User: How can a nanobody grip a site made mostly of strands, where small, nonpolar and charged side chains lie close together? My target is a thioesterase from the SAR202 cluster.

Target sequence: MNNNSDQLTRNVTPGLAGEMATIVSEKNRAPHVPVFSTPSLVALFEGASARALEGYLPPGFTSVGFEVNIRHLGPAPIGATVKATSAVSRLDGKKVYFVVEAWCGSKKIGDGTHSRALVPERFGNDKRQL

Starting nanobody: EVQLVESGGGLVQPGGSLRLSCVGSGRTDSIIAMGWYRQAPGQEPEFLARIYGGGFTNYADSVKGRFTISRDLAKSTVYLQMDYLKPEDTAVYYCNALIYTRNKEAWGQGTQVTVSS

The two are predicted to dock like this:
């Protein structure tokens, strides 16, 4: 299947990857047990996905999360390092799809898919004249 | 469909080295990453290393600095160079591929590595 020659995704290809790691702490633990929280795992997957795109989008563009479909397969205790990786699997218009995985040491503690929509940054440049 | 075949396992003394190979065939254009796991008897599978289509690599802490993953894109082949082997590295080593279309993962049949004096 030929890629669309859309200007927004011309430098984004399957296999492009990024990573992000965090240390489990009181700030990112689950509220009721001292292990890495599912919302924090989602945030880590989003971060890894954004890093995979860093430098590959046109000037003035960024990405925002569109879909998250993941499994939280195992715990990571306070003090442990969790590393997430994200790799582009396919493109669909202005959406980029990722396969994501997360590890605590050698044990996979999460996996799934994520997609991000490419959007302009100009909304953050709201300047008001008084 | 993707098929993976490992080779290069065997018996090695502690402190020695081995290089595993994994050749992919079939629909290799659907592979976004290739990697290695191992499993010793009575233990859960252990992730070791992965290399992504863009060249990015990820290593488990237990093997970082001793094991090196690499690839030959023309041959659809991934390698695992294992140095400074220890008895605890004894296991069956499996090649693995991440595939986004039909199956999330494809697996080889494994190759035995035994580190013993």
């Amino acid at each position: 299947m030929n890629n669309n020659s859309d200007q927004l995704t011309r430098n984004v290809t399957p296999g492009l990857a990024g990573e992000m790691a965090t240390i489990v702490s009181e700030k990112n633990r689950a509220p009721h047990v001292p292990v890495f929280s599912t919302p924090s795992l989602v945030a880590l997957f989003e971060g890894a996905s954004a890093r995979a795109l860093e430098g590959y989008l046109p000037p003035g563009f960024t990405s925002v999360g569109f879909e998250v479909n993941i499994r939280h397969l195992g715990p990571a205790p306070i003090g442990a390092t969790v590393k997430a990786t994200s790799a582009v699997s396919r493109l669909d218009g202005k959406k980029v799809y990722f396969v994501v995985e997360a590890w605590c040491g050698s044990k996979k503690i999460g996996d799934g898919t994520h997609s991000r929509a490419l959007v302009p940054e100009r909304f953050g440049n709201d300047k008001r004249q008084l | 469909e993707v098929q993976l075949v490992e080779s290069g396992g065997g018996l090695v003394q502690p402190g020695g080295s081995l290089r595993l190979s994994c050749v992919g065939s079939g629909r290799t254009d659907s592979i976004i990453a290739m990697g290695w796991y191992r499993q010793a008897p009575g233990q859960e599978p252990e992730f070791l290393a992965r290399i992504y289509g863009g060249g990015f690599t990820n290593y488990a802490d237990s093997v970082k600095g001793r094991f090196t993953i690499s690839r030959d894109l023309a041959k659809s082949t991934v390698y695992l160079q294992m140095d400074y082997l220890k008895p605890e590295d004894t296991a069956v080593y499996y090649c693995n591929a991440l595939i986004y279309t039909r199956n999330k993962e494809a697996w080889g049949q494994g190759t035995q590595v035994t580190v013993s004096s």

Reply: It has to fit the surface closely while compensating polar groups for the water they lose. All structures and binding effects here are computational predictions, with no experimental measurements behind them. Numbering is sequential along each chain and follows no antibody scheme. Each variant is compared with the reference, the best design so far.

User: What does Y52L in CDR2 do to the starting design?

Reply: Computed binding goes down sharply. The binder's Tyr52 rests against target Ala17 and Ala87 and hydrogen bonds to Thr85, whereas the leucine variant has no reliable pose. Leucine lacks both the flat ring and the hydroxyl, which probably suit this partly polar patch.

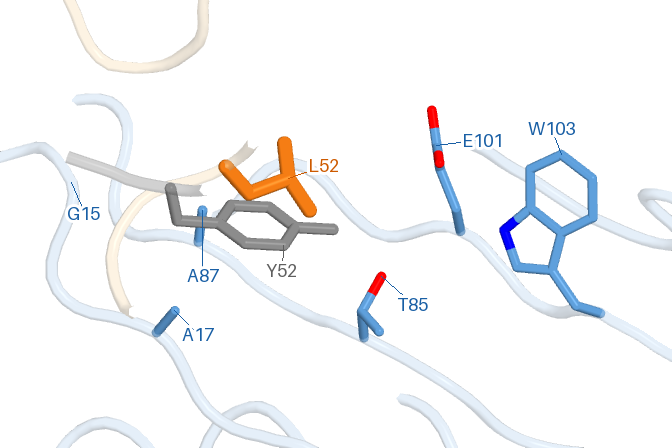
Y52L near target Ala17, Thr85 and Ala87, with the old side chain gray, the new one orange and target residues blue. Only one of the repeated predictions is pictured each time, with dashes for its possible hydrogen bonds; some don't hold up in repeat predictions, and the text doesn't count them.

User: What about R50E, also in CDR2?

Reply: It sends computed binding far down. The binder's Arg50 forms a salt bridge with target Glu101. Glutamate would put two negative charges together, a plausible reason why the complex can no longer be modelled with confidence.

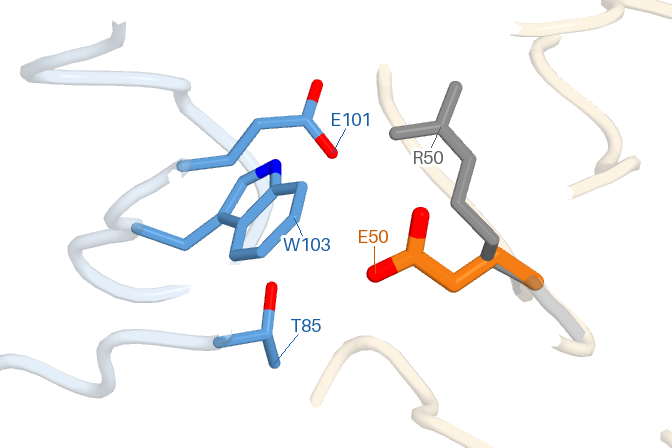
R50E laid onto the reference pose, with target Thr85, Glu101 and Trp103.

User: And R50V+Y52L+G54S together?

Reply: Computed binding falls steeply, and the nanobody's placement becomes uncertain. Valine cannot form the salt bridge, and Y52L is already costly alone. The binder's Gly54 shares a backbone hydrogen bond with target Gly15, but the effect of serine there cannot be separated from the other mutations.

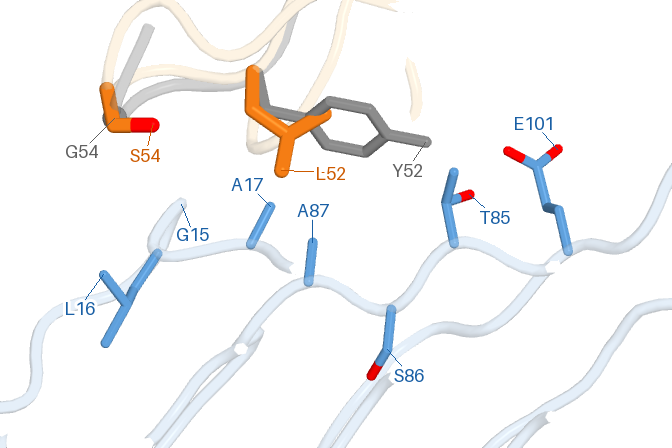
Y52L and G54S laid onto the reference pose, near target Gly15, Ala17, Thr85 and Ala87.

User: How does R50M+G54N+L98Y fare?

Reply: There is a large drop in computed binding, with no dependable pose. Methionine keeps much of arginine's length but has no charge to offer target Glu101. Asparagine may restrict the CDR2 backbone, and tyrosine adds bulk where CDR3's Leu98 only grazes target Val99 and Glu101. Any of these could contribute.

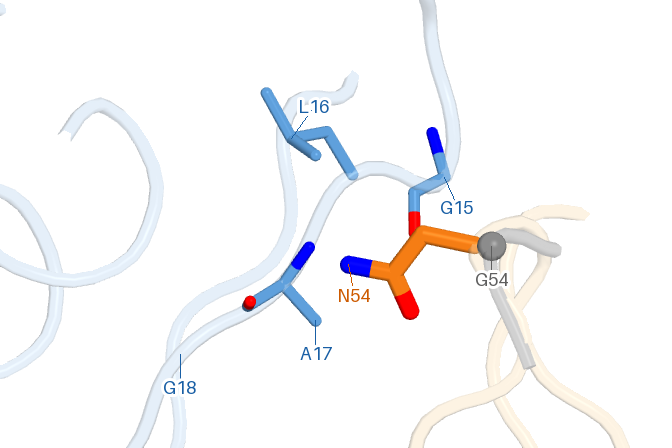
G54N laid onto the reference pose, beside target Gly15, Leu16, Ala17 and Gly18.

User: What happens with F56A+N58D+Y59Q, further along CDR2?

Reply: Computed binding goes a long way down. In the reference, Phe56 covers target Ala17, Gly18 and Glu19. The binder's Asn58 hydrogen bonds to target Lys83 and lies against Thr85, while its Tyr59 brushes that same lysine. The variant gives no trustworthy pose. Losing the phenylalanine ring could leave the strand uncovered, though no single mutation can be blamed.

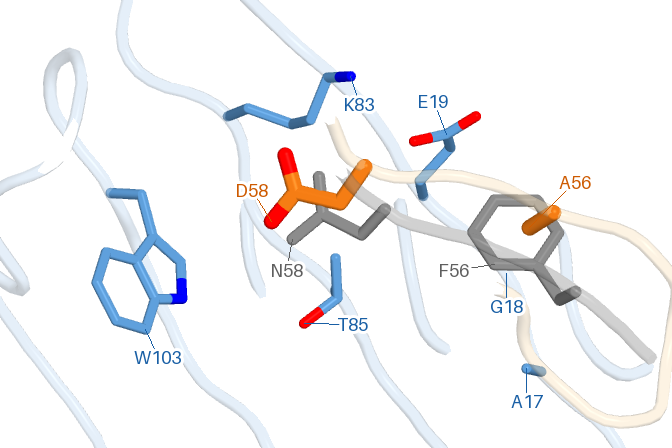
N58D and F56A with target Ala17, Gly18, Glu19, Lys83 and Thr85.

User: What about G53N+Y59L+Y100F?

Reply: Computed binding goes down, so the starting design is still the reference. Asn53 skims target Pro14 and Gly15, adding little to glycine's faint contact, and Leu59 loses the light touch on target Lys83. In CDR3, Phe100 meets target Ser89 as tyrosine does. These small differences do not clearly explain the decline.

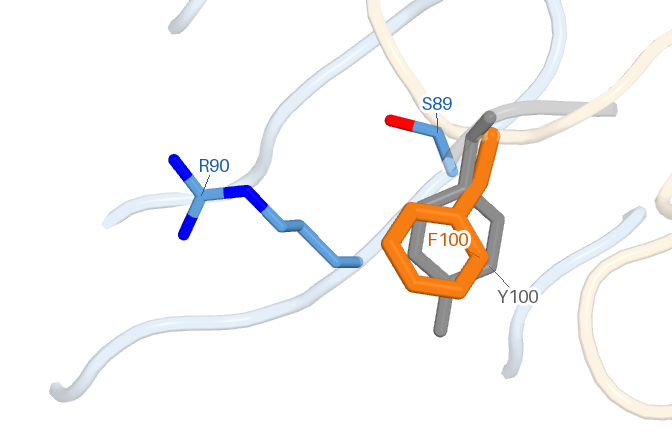
Y100F beside target Ser89 and Arg90.

User: And Y100K alone?

Reply: Computed binding goes up, and Y100K is carried into the new reference. Lysine keeps the contact with target Ser89, while the binder's Phe56 loses its contact with target Gly18, so the contacts do not account for the gain. A flexible, charged side chain may simply suit this spot better than a ring.

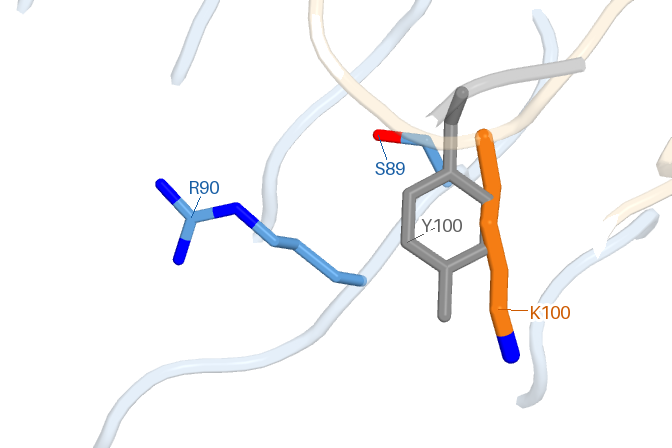
Y100K beside target Ser89 and Arg90.

User: What does I32F in CDR1 do?

Reply: It brings computed binding down heavily. In the current reference, Ile32 sits against target Ser89 and Val99. With phenylalanine no convincing pose emerges, suggesting that the rigid ring is too large for the space.

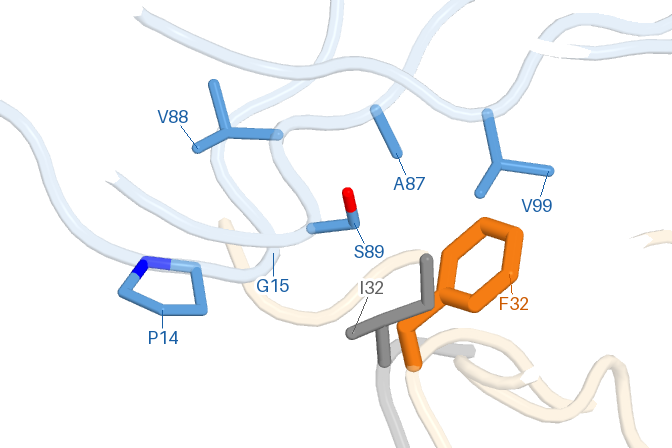
I32F near target Ala87, Ser89 and Val99.

User: How about Y52R?

Reply: Computed binding drops far below the reference, and the pose is unresolved. Arginine can donate hydrogen bonds, but its flexible, charged side chain is probably a poor cover for target Ala17 and Ala87. Together with Y52L, this suggests that the site favors tyrosine's pairing of a ring with a hydroxyl that reaches target Thr85.

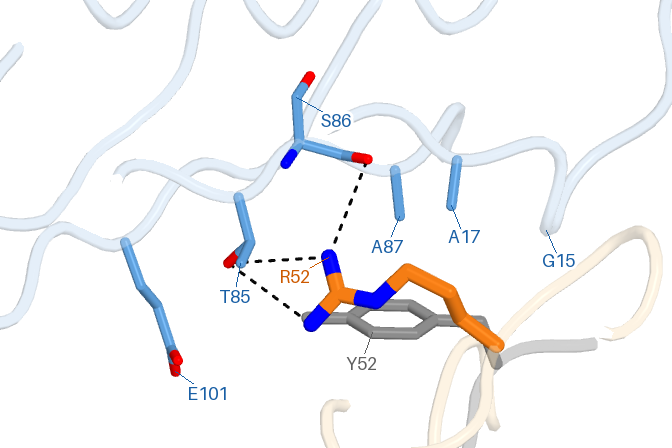
Y52R with target Ala17, Thr85, Ala87 and Glu101.

User: What comes of S30K+K100L+N103G?

Reply: A steep fall in computed binding, without a reliable pose. Ser30 in CDR1 has no stable target contact, while CDR3's Lys100 and Asn103 lie against target Ser89 and Gly112, respectively. Giving up the favorable lysine and the asparagine side chain could both hurt, but their shares are unknown.

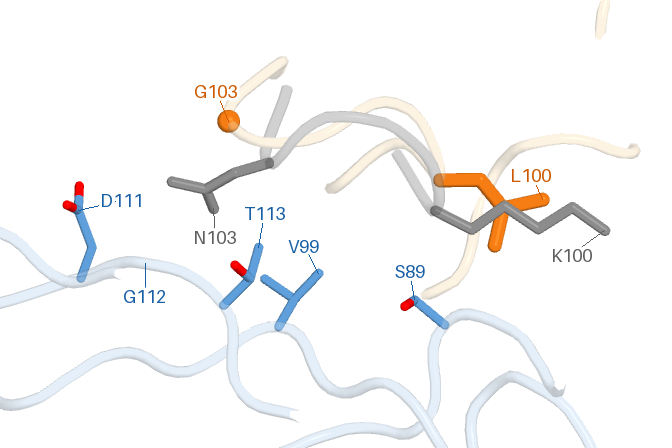
K100L and N103G near target Ser89, Val99 and Gly112.

User: And I32L?

Reply: Computed binding rises, making this the reference, with I32L+Y100K. Leu32 keeps isoleucine's contacts with target Ser89 and Val99 and also reaches Ala87. Elsewhere, the binder's Phe47 gains packing against target Ser106, and its Phe56 regains target Gly18. Leucine is the same size as isoleucine but branches further from the backbone, so it probably improves the fit without phenylalanine's bulk.

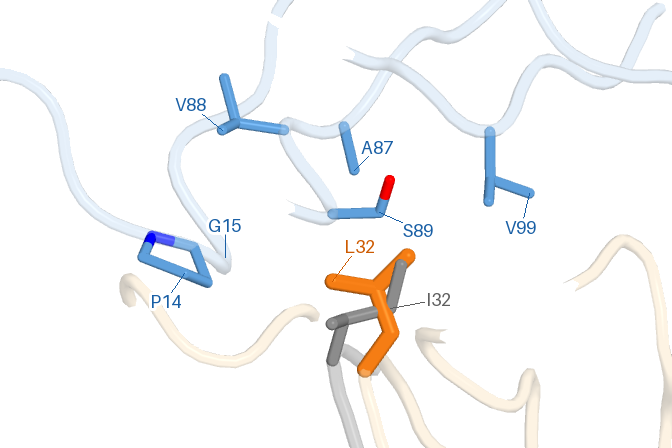
I32L near target Ala87, Ser89 and Val99.

User: What does N103G do by itself?

Reply: It takes computed binding down. The binder's Asn103 rests on target Gly112, whereas glycine only grazes target Val99. In this reference, the lost packing or a looser CDR3 may be responsible.

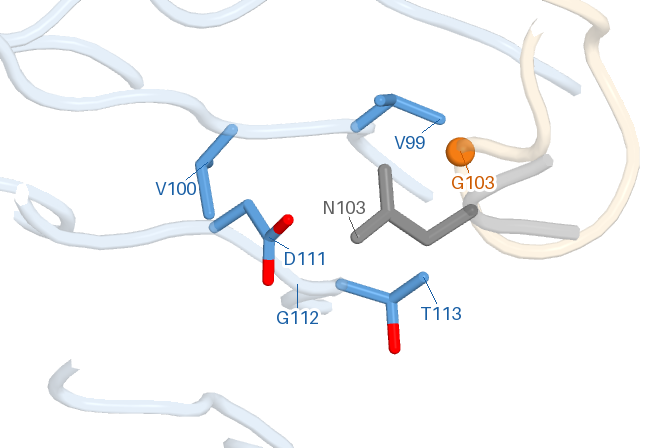
N103G with target Val99, Asp111, Gly112 and Thr113.

User: How does G53I compare?

Reply: Computed binding stays about level, and the reference is unchanged. Where glycine hardly reaches target Gly15, isoleucine presses against both Pro14 and Gly15. However, the binder's neighboring Gly54 loses its backbone hydrogen bond to target Gly15, so the gain and loss may cancel.

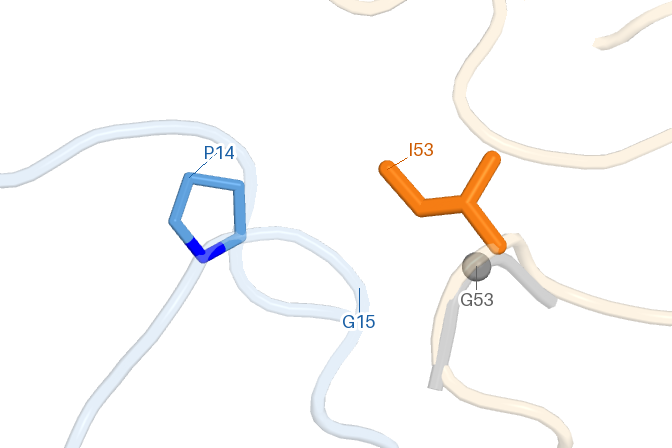
G53I beside target Pro14 and Gly15.

User: What about R50I?

Reply: Computed binding goes down sharply, leaving no credible pose. Isoleucine is short and uncharged and cannot pair with target Glu101. Since this mutation introduces no repelling charge, losing arginine's reach and salt bridge appears to be enough, consistent with every other variant that replaces Arg50.

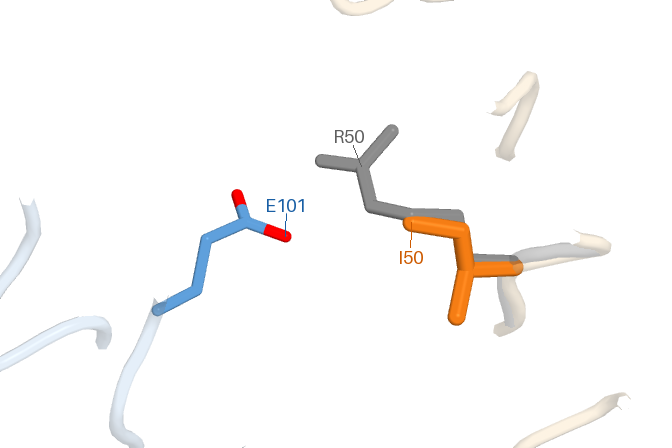
R50I laid onto the reference pose, with target Glu101.

User: What happens with G53L+T57I+I99F?

Reply: Computed binding goes up, and all three mutations join the reference. Leu53 turns a faint contact with target Gly15 into packing and, unlike Ile53, leaves the neighboring backbone hydrogen bond intact. Position 57 in CDR2 still has no lasting target contact, and position 99 in CDR3 still only brushes target Val99. The binder's Asn103 also gains a hydrogen bond to the backbone of target Gly112. Leu53 is a plausible contributor, but no variant isolates it.

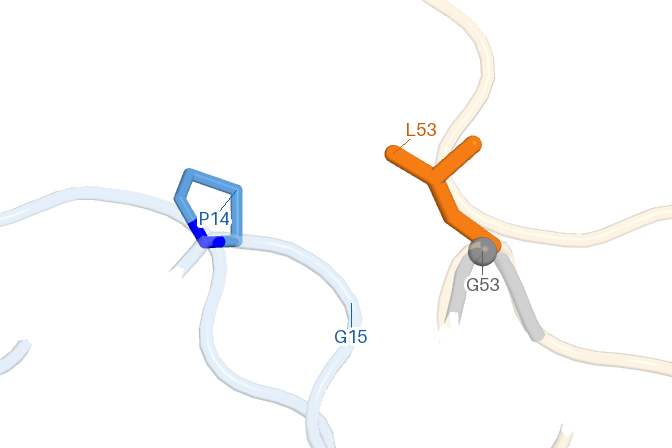
G53L beside target Pro14 and Gly15.

User: And S30R+A33G+N103G?

Reply: This combination moves computed binding up and becomes the reference. The contacts do not explain why. CDR1 positions 30 and 33 make no steady contact before or after. Asn103 gives up its packing against target Asp111 and Gly112, along with the hydrogen bond, and glycine merely skims target Val99. Because N103G alone lowers computed binding in an earlier reference, either the CDR1 mutations outweigh its cost or its effect depends on the surrounding sequence.

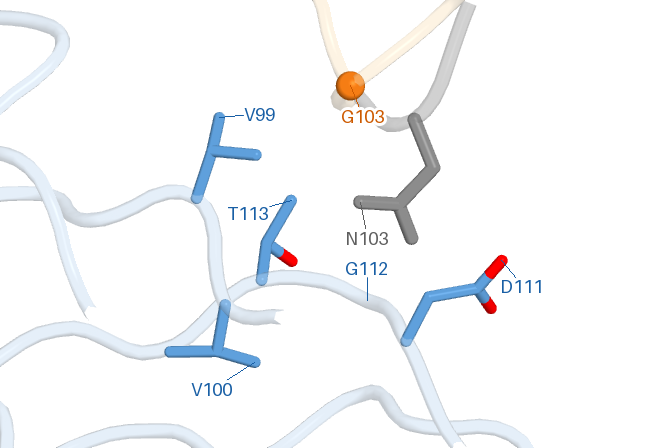
N103G near target Val99, Asp111, Gly112 and Thr113.

User: Which design is best overall?

Reply: That latest reference, whose computed binding is far above the starting design's and whose interface is predicted with confidence. It carries S30R+I32L+A33G+G53L+T57I+I99F+Y100K+N103G.

Final nanobody: EVQLVESGGGLVQPGGSLRLSCVGSGRTDRILGMGWYRQAPGQEPEFLARIYLGGFINYADSVKGRFTISRDLAKSTVYLQMDYLKPEDTAVYYCNALFKTRGKEAWGQGTQVTVSS

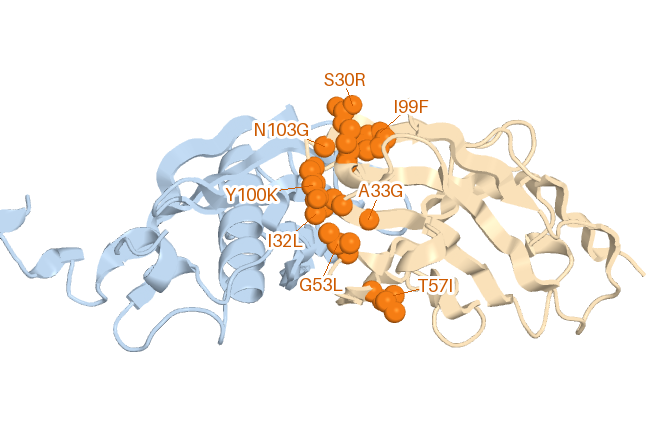
The whole final complex, with the target pale blue, the binder pale orange and side chains that differ from the start as orange spheres.

User: So what does this target want from a binder?

Reply: The predictions favor an interface built around CDR2. The clearest preferences are for Arg50, whose positive charge pairs with target Glu101, and Tyr52, which covers target Ala17 and Ala87 and, in the final design, hydrogen bonds to both Thr85 and Glu101. Around them, Gly54 bonds to the backbone of target Gly15, Phe56 lays a ring across target Ala17 to Glu19, and Asn58 offers a polar partner to target Lys83. Those three are only changed in combinations, so their individual importance is less certain.

Beyond CDR2, the models favor a medium-sized aliphatic side chain, Leu32, against target Ala87, Ser89 and Val99, and lysine over tyrosine at binder position 100. Framework Glu46 and Phe47 meet target Ser106, with the ring also against Trp103. In CDR3, Leu98 lies on target Val99 and Glu101, and Glu105 pairs with target Lys108.

The predictions argue against removing or reversing the charge at binder position 50, replacing Tyr52 with leucine or arginine, and putting a bulky ring at position 32. Added packing at position 53 looks most promising when the neighboring backbone hydrogen bond survives, and glycine at 103 is supported only alongside the other final mutations.